The target is an Fe2OG dioxygenase domain-containing protein from Yarrowia, possibly a single domain of it.

Target sequence: MAKKAAKPAAKISAFPWPKSLLDNDPSKSYKVHTETILQDQIYVIHGFLPAKICNDLVQTIVKTDAGDTHTFKMETTPLTKRRDYAARVNDRGAVEDTGICNYLWHQLEPLFEKDPELAEFKTAFGLNPNIRMYRYTPGQFFDQHYDESVRCKVGSTACTTRWTLLLYLSECQGGQTMFYEDGGKSYEVQPTNGSVLLHKHGEDCLLHEGREVTGGEKWILRSDVAWKN

Starting minibinder: DEDEELKERLRRLKERLRELLEELMEAKKSGGPSGKKEFEKLKKKFRRVLRRYKFYAKKYGRDDGDDEFAEIARELLEEFKKVVR

Co-folded model of the target and the binder:
Amino acid sequence: MAKKAAKPAAKISAFPWPKSLLDNDPSKSYKVHTETILQDQIYVIHGFLPAKICNDLVQTIVKTDAGDTHTFKMETTPLTKRRDYAARVNDRGAVEDTGICNYLWHQLEPLFEKDPELAEFKTAFGLNPNIRMYRYTPGQFFDQHYDESVRCKVGSTACTTRWTLLLYLSECQGGQTMFYEDGGKSYEVQPTNGSVLLHKHGEDCLLHEGREVTGGEKWILRSDVAWKN
Amino acid sequence: DEDEELKERLRRLKERLRELLEELMEAKKSGGPSGKKEFEKLKKKFRRVLRRYKFYAKKYGRDDGDDEFAEIARELLEEFKKVVR
């Protein structure tokens, strides 16, 4: 039992997640359904969050960014000319929060259990506690790129991520997440309020991008699905 | 240095592509329904990894198709074609 001491908890700077999110149970809603866009590569869970909760979450992010009581801030990512990074023009914030990830994981597990096409996720351990939050306004985008697997800790357990999880928190014009295969095949995921996009990353990752937003704002919360090492 | 980051990524991808070629040859020899299924999976994976190699090779060469990594990509594709024939 010689575990390292846990990181100093985010308890001092805990993000004030809205109660409506914490009380939600997507597994009991008949509005929730999974779409397989590409087997073993791209899935969308529709209706994971009602629009009201998405709005509460966006408002919480905006309020927390504007306040002085926490260390959370949204920062604009400028256009870069570095060739080893994809250009990404958006506003970005991040929190480390194992608690919310455990909570969201608990909401996802029943959905994974009941859908045989999502069988891979039955052996997953949880979500990457590094929660990223993105806002794209008209003209903003994320160029073509690949997502890498990363090591993370879920609680005290060493894990490695295999899937990107994007939770869309708004509707917008443009802003599609596009995936590209050989032979000119492509797959499009429109940001739909309350939908969860799951796409495989690491070695099996498809080339993808966030197309330019042309109207409204695109809000995304990102984590990753992780497996025990 | 971004050139060194790109070169290291390309080096790792090249090693992986050669490993996939060996796995493809082994799956082809195995045969049967299981071997055929594995072979088809590996072909798709090779194409995806090769596309990623080309993506970073293009970034390294700034769209100049005569650089050393572009030539390696062409050689790897030719080896792949021989294996899957």
């Amino acid at each position: 039992m010689a575990k390292k001491a846990a990181k100093p908890a985010a308890k001092i700077s805990a993000f004030p997640w809205p109660k409506s999110l914490l009380d939600n149970d997507p597994s009991k809603s008949y509005k929730v359904h999974t779409e397989t866009i590409l087997q073993d590569q791209i899935y969308v869970i529709h209706g994971f969050l009602p629009a009201k909760i998405c709005n509460d979450l966006v408002q919480t992010i905006v309020k927390t960014d504007a306040g002085d009581t926490h260390t959370f801030k949204m920062e604009t990512t400028p256009l870069t000319k570095r060739r080893d990074y994809a250009a990404r023009v958006n506003d970005r914030g991040a929190v480390e929060d194992t608690g919310i990830c455990n909570y969201l994981w608990h909401q996802l597990e029943p959905l994974f259990e009941k859908d045989p096409e999502l069988a891979e996720f039955k052996t997953a351990f949880g979500l990457n506690p590094n929660i990223r939050m993105y806002r794209y306004t008209p003209g903003q985008f994320f160029d073509q790129h690949y997502d890498e697997s990363v090591r993370c800790k879920v609680g005290s357990t060493a894990c490695t991520t295999r899937w990107t999880l994007l939770l869309y928190l708004s509707e917008c014009q443009g802003g599609q997440t596009m995936f590209y295969e050989d032979g000119g095949k492509s797959y499009e995921v429109q940001p739909t309020n309350g939908s969860v996009l799951l796409h495989k990353h690491g070695e099996d990752c498809l080339l993808h991008e966030g197309r330019e937003v042309t109207g409204g704002e695109k809000w995304i919360l990102r984590s990753d699905v992780a497996w025990k090492n | 240095d971004e050139d060194e980051e790109l070169k290291e990524r390309l080096r790792r991808l090249k090693e992986r592509l050669r490993e996939l070629l060996e796995e493809l040859m082994e799956a082809k020899k195995s045969g049967g329904p299981s071997g055929k299924k594995e072979f088809e999976k590996l072909k798709k994976k090779f194409r995806r990894v090769l596309r990623r190699y080309k993506f970073y090779a293009k970034k390294y060469g700034r769209d100049d198709g005569d650089d050393e990594f572009a030539e390696i990509a062409r050689e790897l594709l030719e080896e792949f074609k021989k294996v899957v024939r």

All structures and binding outcomes here are computed predictions, not measurements.

## Design 1

The starting minibinder is the first baseline. Its R9, in helix 1, grazes target D84, and R48, in helix 2, forms a salt bridge with target D204. What happens to binding with R9K+R48P?

Prediction: It gets weaker, so the baseline stays. K9 behaves like R9, but P48 has no lasting contact, and binder K45 also loses its bridge to D204. Proline is the likelier cause, since it removes a charge and tends to disrupt helices.

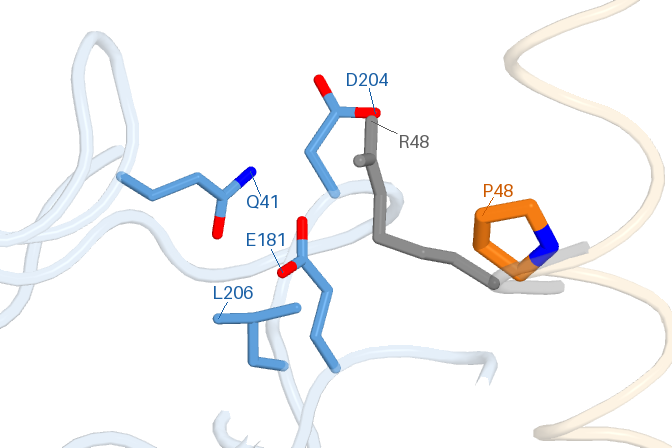
R48P near target E181, D204 and L206, with the old side chain gray, the new one orange and target residues blue. Here and below, any dashes link polar atoms that lie close in one sampled model; only those that persist from model to model count as bonds in the text.

## Design 2

Binder K45, in helix 2, forms salt bridges with target E203 and D204, while V84, in helix 3, has no lasting contact. How does K45S+V84T fare against the baseline?

Prediction: It fares better and becomes the baseline. S45 hydrogen-bonds to D204, and T84 stays off the target. A compact polar group may suit this acidic loop, though neither substitution is tested alone.

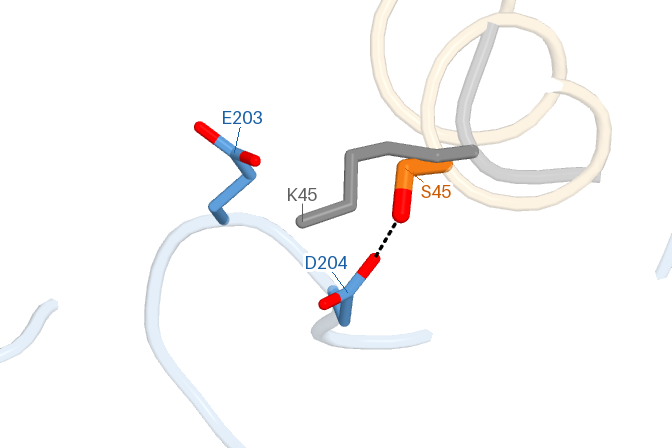
K45S beside target E203 and D204.

## Design 3

Binder E2, in helix 1, grips the target's R82–D84 loop, with a salt bridge to R83 and a hydrogen bond to its backbone. Y56, in helix 2, rests against target Y146. Tighter or looser binding after E2L+Y56Q?

Prediction: Much looser, and the baseline stays. L2 touches only D84, Q56 just brushes target E148, and binder L6 and K59 lose R83. Giving up both a charge pair and an aromatic contact probably explains the drop.

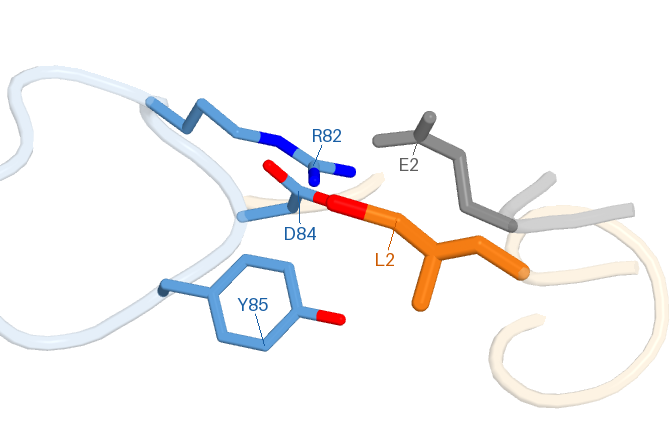
E2L with target R82, D84 and Y85, the old binder overlaid on the new pose.

## Design 4

In helix 2, binder R51 hydrogen-bonds to the backbone of target Y180 and E181. R52 lies against target Y146 and bonds to the backbone of G202 and E203. Does R51N+R52K weaken or strengthen binding?

Prediction: It strengthens binding, and both substitutions join the baseline. N51 hydrogen-bonds to target D182. K52 keeps Y146 and G202 and adds a salt bridge to target E148. These new polar pairings plausibly outweigh the lost contacts, though the credit cannot be divided.

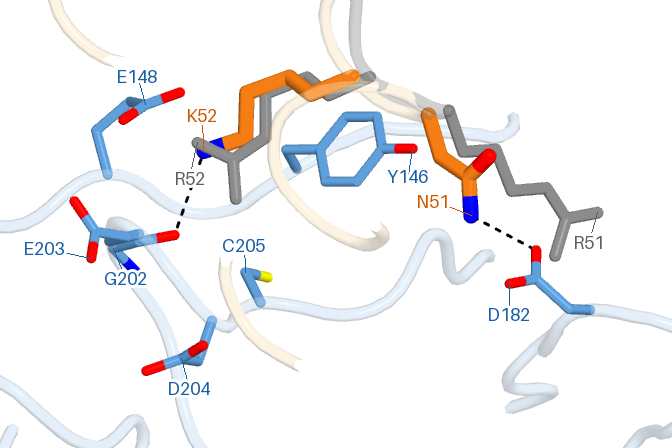
R51N+R52K among target Y146, E148, D182 and G202.

## Design 5

Binder R9 skims target D84, and K59, in helix 2, makes a backbone hydrogen bond with target R83. What happens to binding if we go with R9Y+K59F?

Prediction: It weakens, leaving the baseline in place. Y9 hydrogen-bonds to target E148 and F59 settles against target D84 and Y85, but the K59 bond is gone, as is binder E2's hydrogen bond to R83. The new contacts seem a poor trade for that hold on R83.

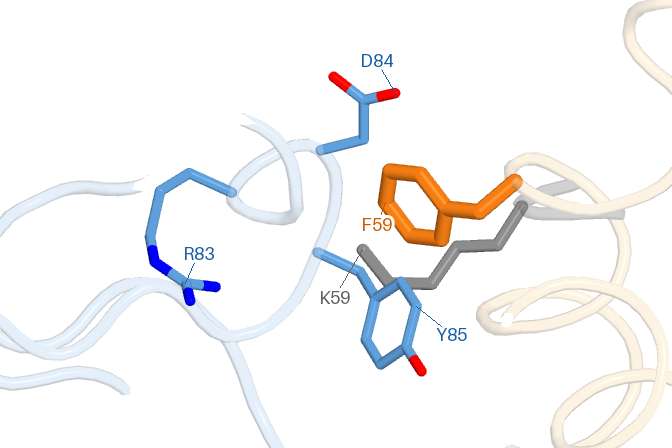
K59F beside target R83, D84 and Y85.

## Design 6

Next to binder K59 and its bond to target R83, Y60 touches the same arginine only lightly. How does K59Q+Y60W compare with the baseline?

Prediction: It fares worse and is set aside. W60 lies against R83 and takes over the backbone bond, while Q59 hardly reaches it. Binder E2's salt bridge moves from R83 to target R82, and E5 leaves target D84. The larger ring may disturb how helix 1 meets this loop.

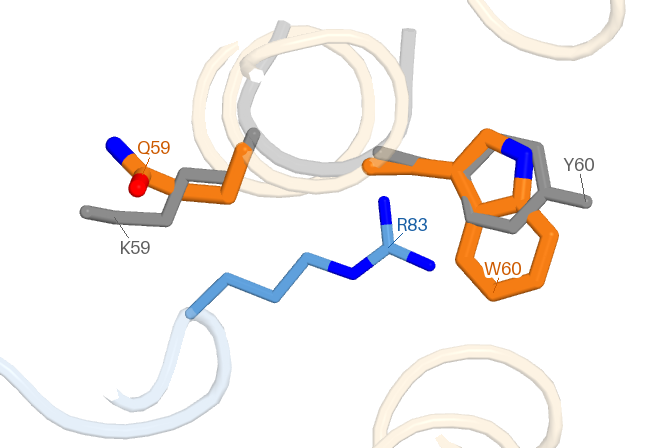
K59Q+Y60W around target R83.

## Design 7

Binder N51 bonds to target D182, and K52 engages target Y146, E148 and G202. Is binding tighter or looser after N51W+K52N?

Prediction: Much looser, so the baseline holds. W51 spreads over target Q144, H145, Y146 and L207, while N52 keeps only Y146. Binder F55 loses Q144, and S45 loses target D204. Added bulk apparently cannot replace the polar pairings, and may compete with F55 for room.

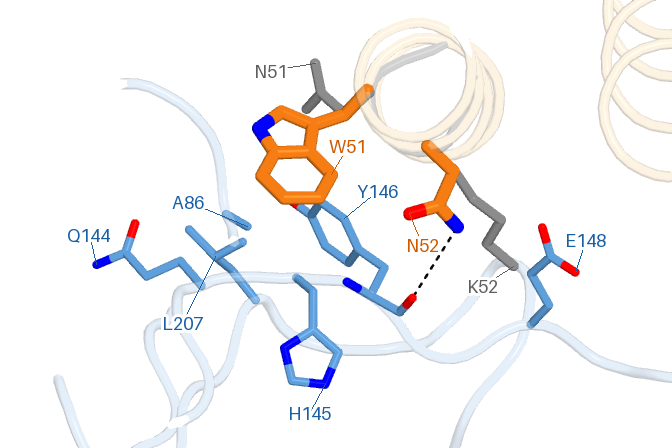
N51W+K52N near target Q144, H145, Y146, E148 and L207, the old binder overlaid on the new pose.

## Design 8

In helix 2, binder V49 touches target E203, and F55 nestles against target Q144, Y146 and L207. Does V49R+F55L weaken or strengthen binding?

Prediction: It weakens binding greatly, and neither substitution is kept. R49 gains salt bridges to target E203 and D204, but L55 retains only Y146, and binder E2 lets go of target R83. Leucine probably covers this patch less well than a broad ring, although R49 may share the blame.

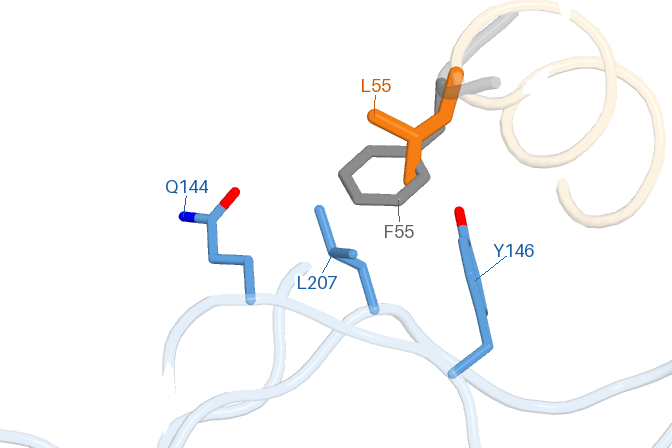
F55L against target Q144, Y146 and L207.

## Design 9

Binder R9 sits at the edge of target D84, and S45 hydrogen-bonds to target D204. What does R9K+S45R do to binding?

Prediction: Nothing much, and the baseline stays. K9 remains peripheral, while R45 bridges to D204 and touches target E203. Those gains may be offset as binder K52 loses target G202 and Y56 loses target Y146. That R9K appears tolerated also points toward R48P as the trouble in design 1.

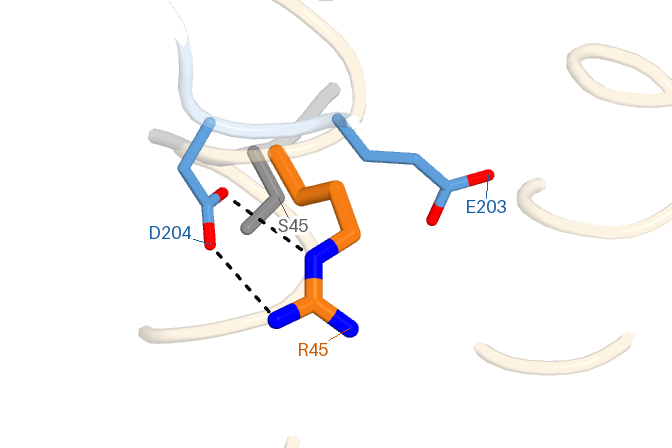
S45R beside target E203 and D204.

## Design 10

Binder E2 and D3, at the start of helix 1, both form salt bridges with target R83. How does E2R+D3W fare against the baseline?

Prediction: It fares worse and is dropped. R2 only grazes target D84 and Y85, W3 finds no stable partner, and binder E5 and L6 come off the loop. With both acids gone and a positive charge introduced, R83 likely no longer holds this end of the helix.

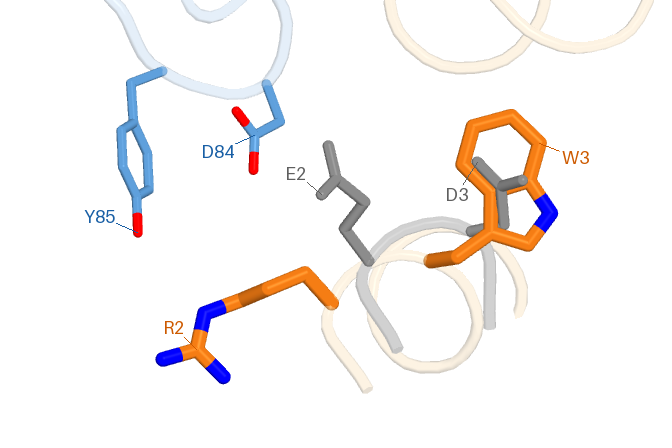
E2R+D3W near target D84 and Y85, the old binder overlaid on the new pose.

## Design 11

Binder V49 leans on target E203, and Y56 on target Y146. Tighter or looser with V49P+Y56H?

Prediction: Far looser, so the baseline is unchanged. P49 loses its contact, H56 only skims Y146 and target E148, and binder E2 shifts from target R83 to R82. Proline may distort helix 2, and histidine, like glutamine earlier, seems unable to reproduce tyrosine's fit.

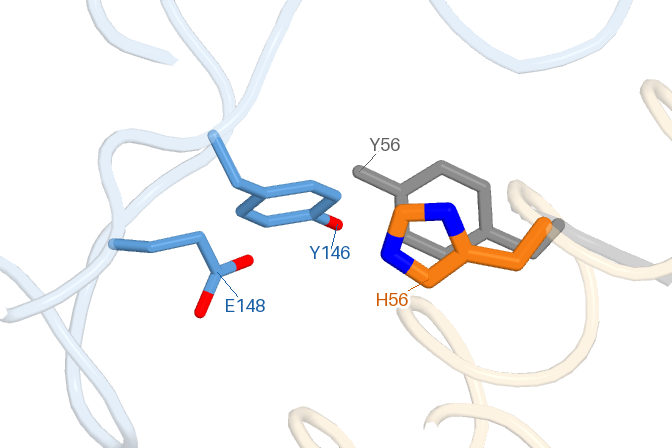
Y56H near target Y146 and E148.

## Design 12

Binder E2 holds the target's R82–D84 loop, and L20, further along helix 1, only just reaches target E203. Does E2D+L20Y weaken or strengthen binding?

Prediction: It weakens binding, and the baseline stays. D2 preserves the glutamate's contacts, Y20 adds a hydrogen bond to E203, and binder R48 gains a salt bridge to target E181. These contacts do not explain the decline.

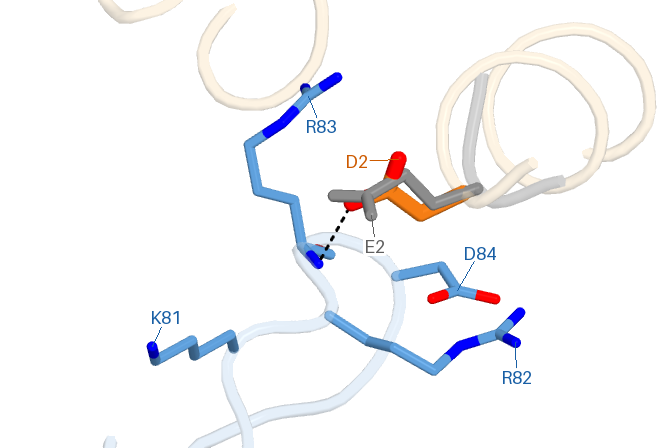
E2D alongside target K81, R82, R83 and D84.

## Design 13

Binder E5, in helix 1, rests on target D84. K52 bridges to target E148 and also contacts Y146 and G202. What happens to binding with E5D+K52E?

Prediction: It gets much weaker, and the pair is discarded. D5 loses contact, E52 keeps only Y146, and the binder shifts. Its R9 and R12 now meet E148, while E2 and K59 lose their bonds to target R83. Repulsion between E52 and E148 is a likely contributor.

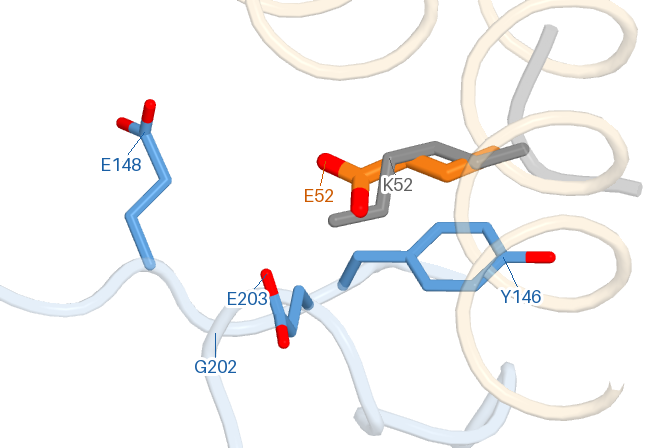
K52E among target Y146, E148, G202 and E203.

## Design 14

Binder F55 covers target Q144, Y146 and L207, and K59 has its backbone bond with target R83. How does F55Y+K59A measure up to the baseline?

Prediction: It fares worse and is not carried forward. Y55 keeps Y146 and L207 and hydrogen-bonds to the Q144 backbone. A59 touches R83 without the bond, binder E2 and E5 leave target D84, and S45 loses target D204. Since the ring keeps its neighbors, K59A may be the costlier change, in line with the other designs that replace K59.

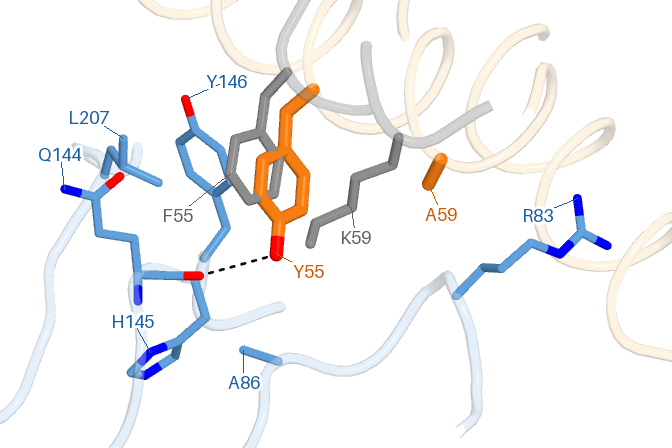
F55Y+K59A with target R83, Q144, Y146 and L207.

## Design 15

Binder L6, in helix 1, sits against target R83 and D84, and R48 pairs with target D204. Tighter or looser binding after L6A+R48E?

Prediction: Much looser, and the baseline remains. A6 scarcely reaches D84, and binder E2 loses R83. E48 gives up D204 for target L206 and the backbone of D182. Alanine is probably too small to brace the loop, and glutamate ill suited to an acidic neighborhood.

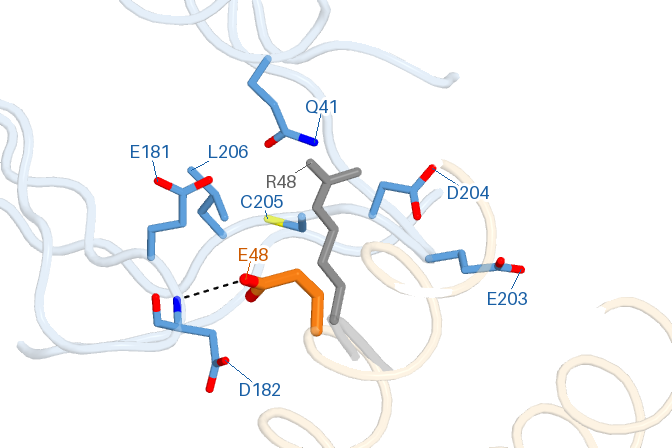
R48E near target E181, D182, D204 and L206.

## Design 16

Binder L6 lies across target R83 and D84, while V49 contacts target E203. Does L6D+V49H weaken or strengthen binding?

Prediction: It weakens binding sharply, so the baseline stays. H49 still touches E203, but D6 puts a negative charge near D84, and binder E2 again loses R83. Both replacements of L6 coincide with that loss, suggesting that leucine helps seat helix 1.

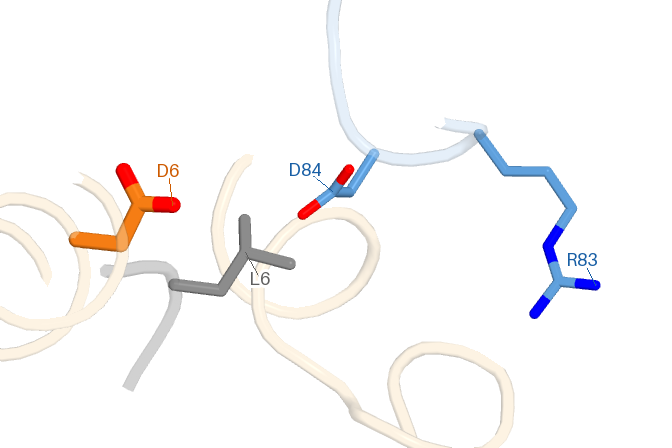
L6D beside target R83 and D84.

## Design 17

Binder E2 forms a salt bridge and a hydrogen bond with target R83, and R47, in helix 2, brushes target D182. What happens to binding with E2D+R47H?

Prediction: It is roughly unchanged, and the baseline is retained. D2 keeps both links to R83, and H47 is as peripheral as R47. Either acid seems workable at position 2, which makes L20Y the likelier liability in design 12.

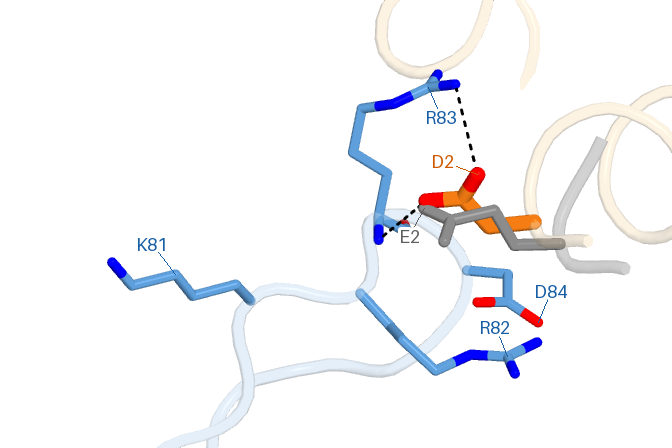
E2D next to target R82, R83 and D84.

## The resulting binder

The best overall is design 4, carrying K45S+R51N+R52K+V84T. It is predicted to bind better than the starting minibinder, with a confidently modeled interface.

Final sequence: DEDEELKERLRRLKERLRELLEELMEAKKSGGPSGKKEFEKLKKSFRRVLNKYKFYAKKYGRDDGDDEFAEIARELLEEFKKVTR

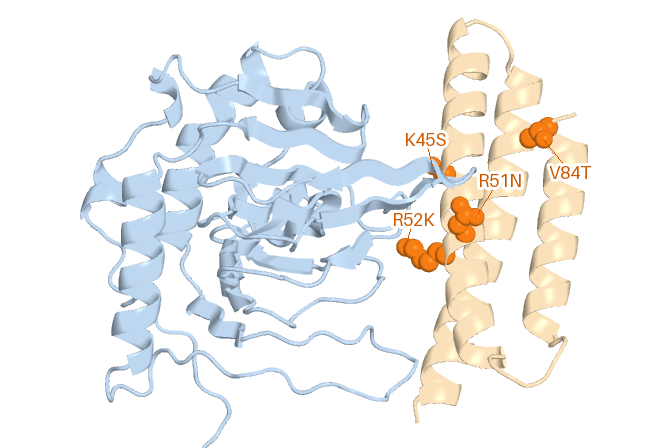
The final complex, with the target pale blue, the binder pale orange and side chains that differ from the start as orange spheres.

## What the target wants

Because the substitutions come in pairs, preferences at single positions are inferences. At the target's R82–D84 loop, the predictions favor an acid at binder position 2, supported by D3, to pair with R83. They also favor leucine at 6 and keeping E5 and K59.

Around target Y146, they favor phenylalanine at binder position 55, tyrosine at 56, and lysine at 52 to reach target E148. Asparagine at 51 supplies a hydrogen bond to target D182. At the target's acidic E203 and D204, they favor arginine at 48, valine at 49 and a hydrogen-bond donor at 45, where serine and arginine fare similarly.

The predictions disfavor proline within helix 2, acids at 6, 48 or 52, loss of the acid at 2, smaller side chains at 55 or 56, and added bulk at 20, 51 or 60. New contacts seldom help predicted binding when they come at the expense of the hold on target R83 or Y146.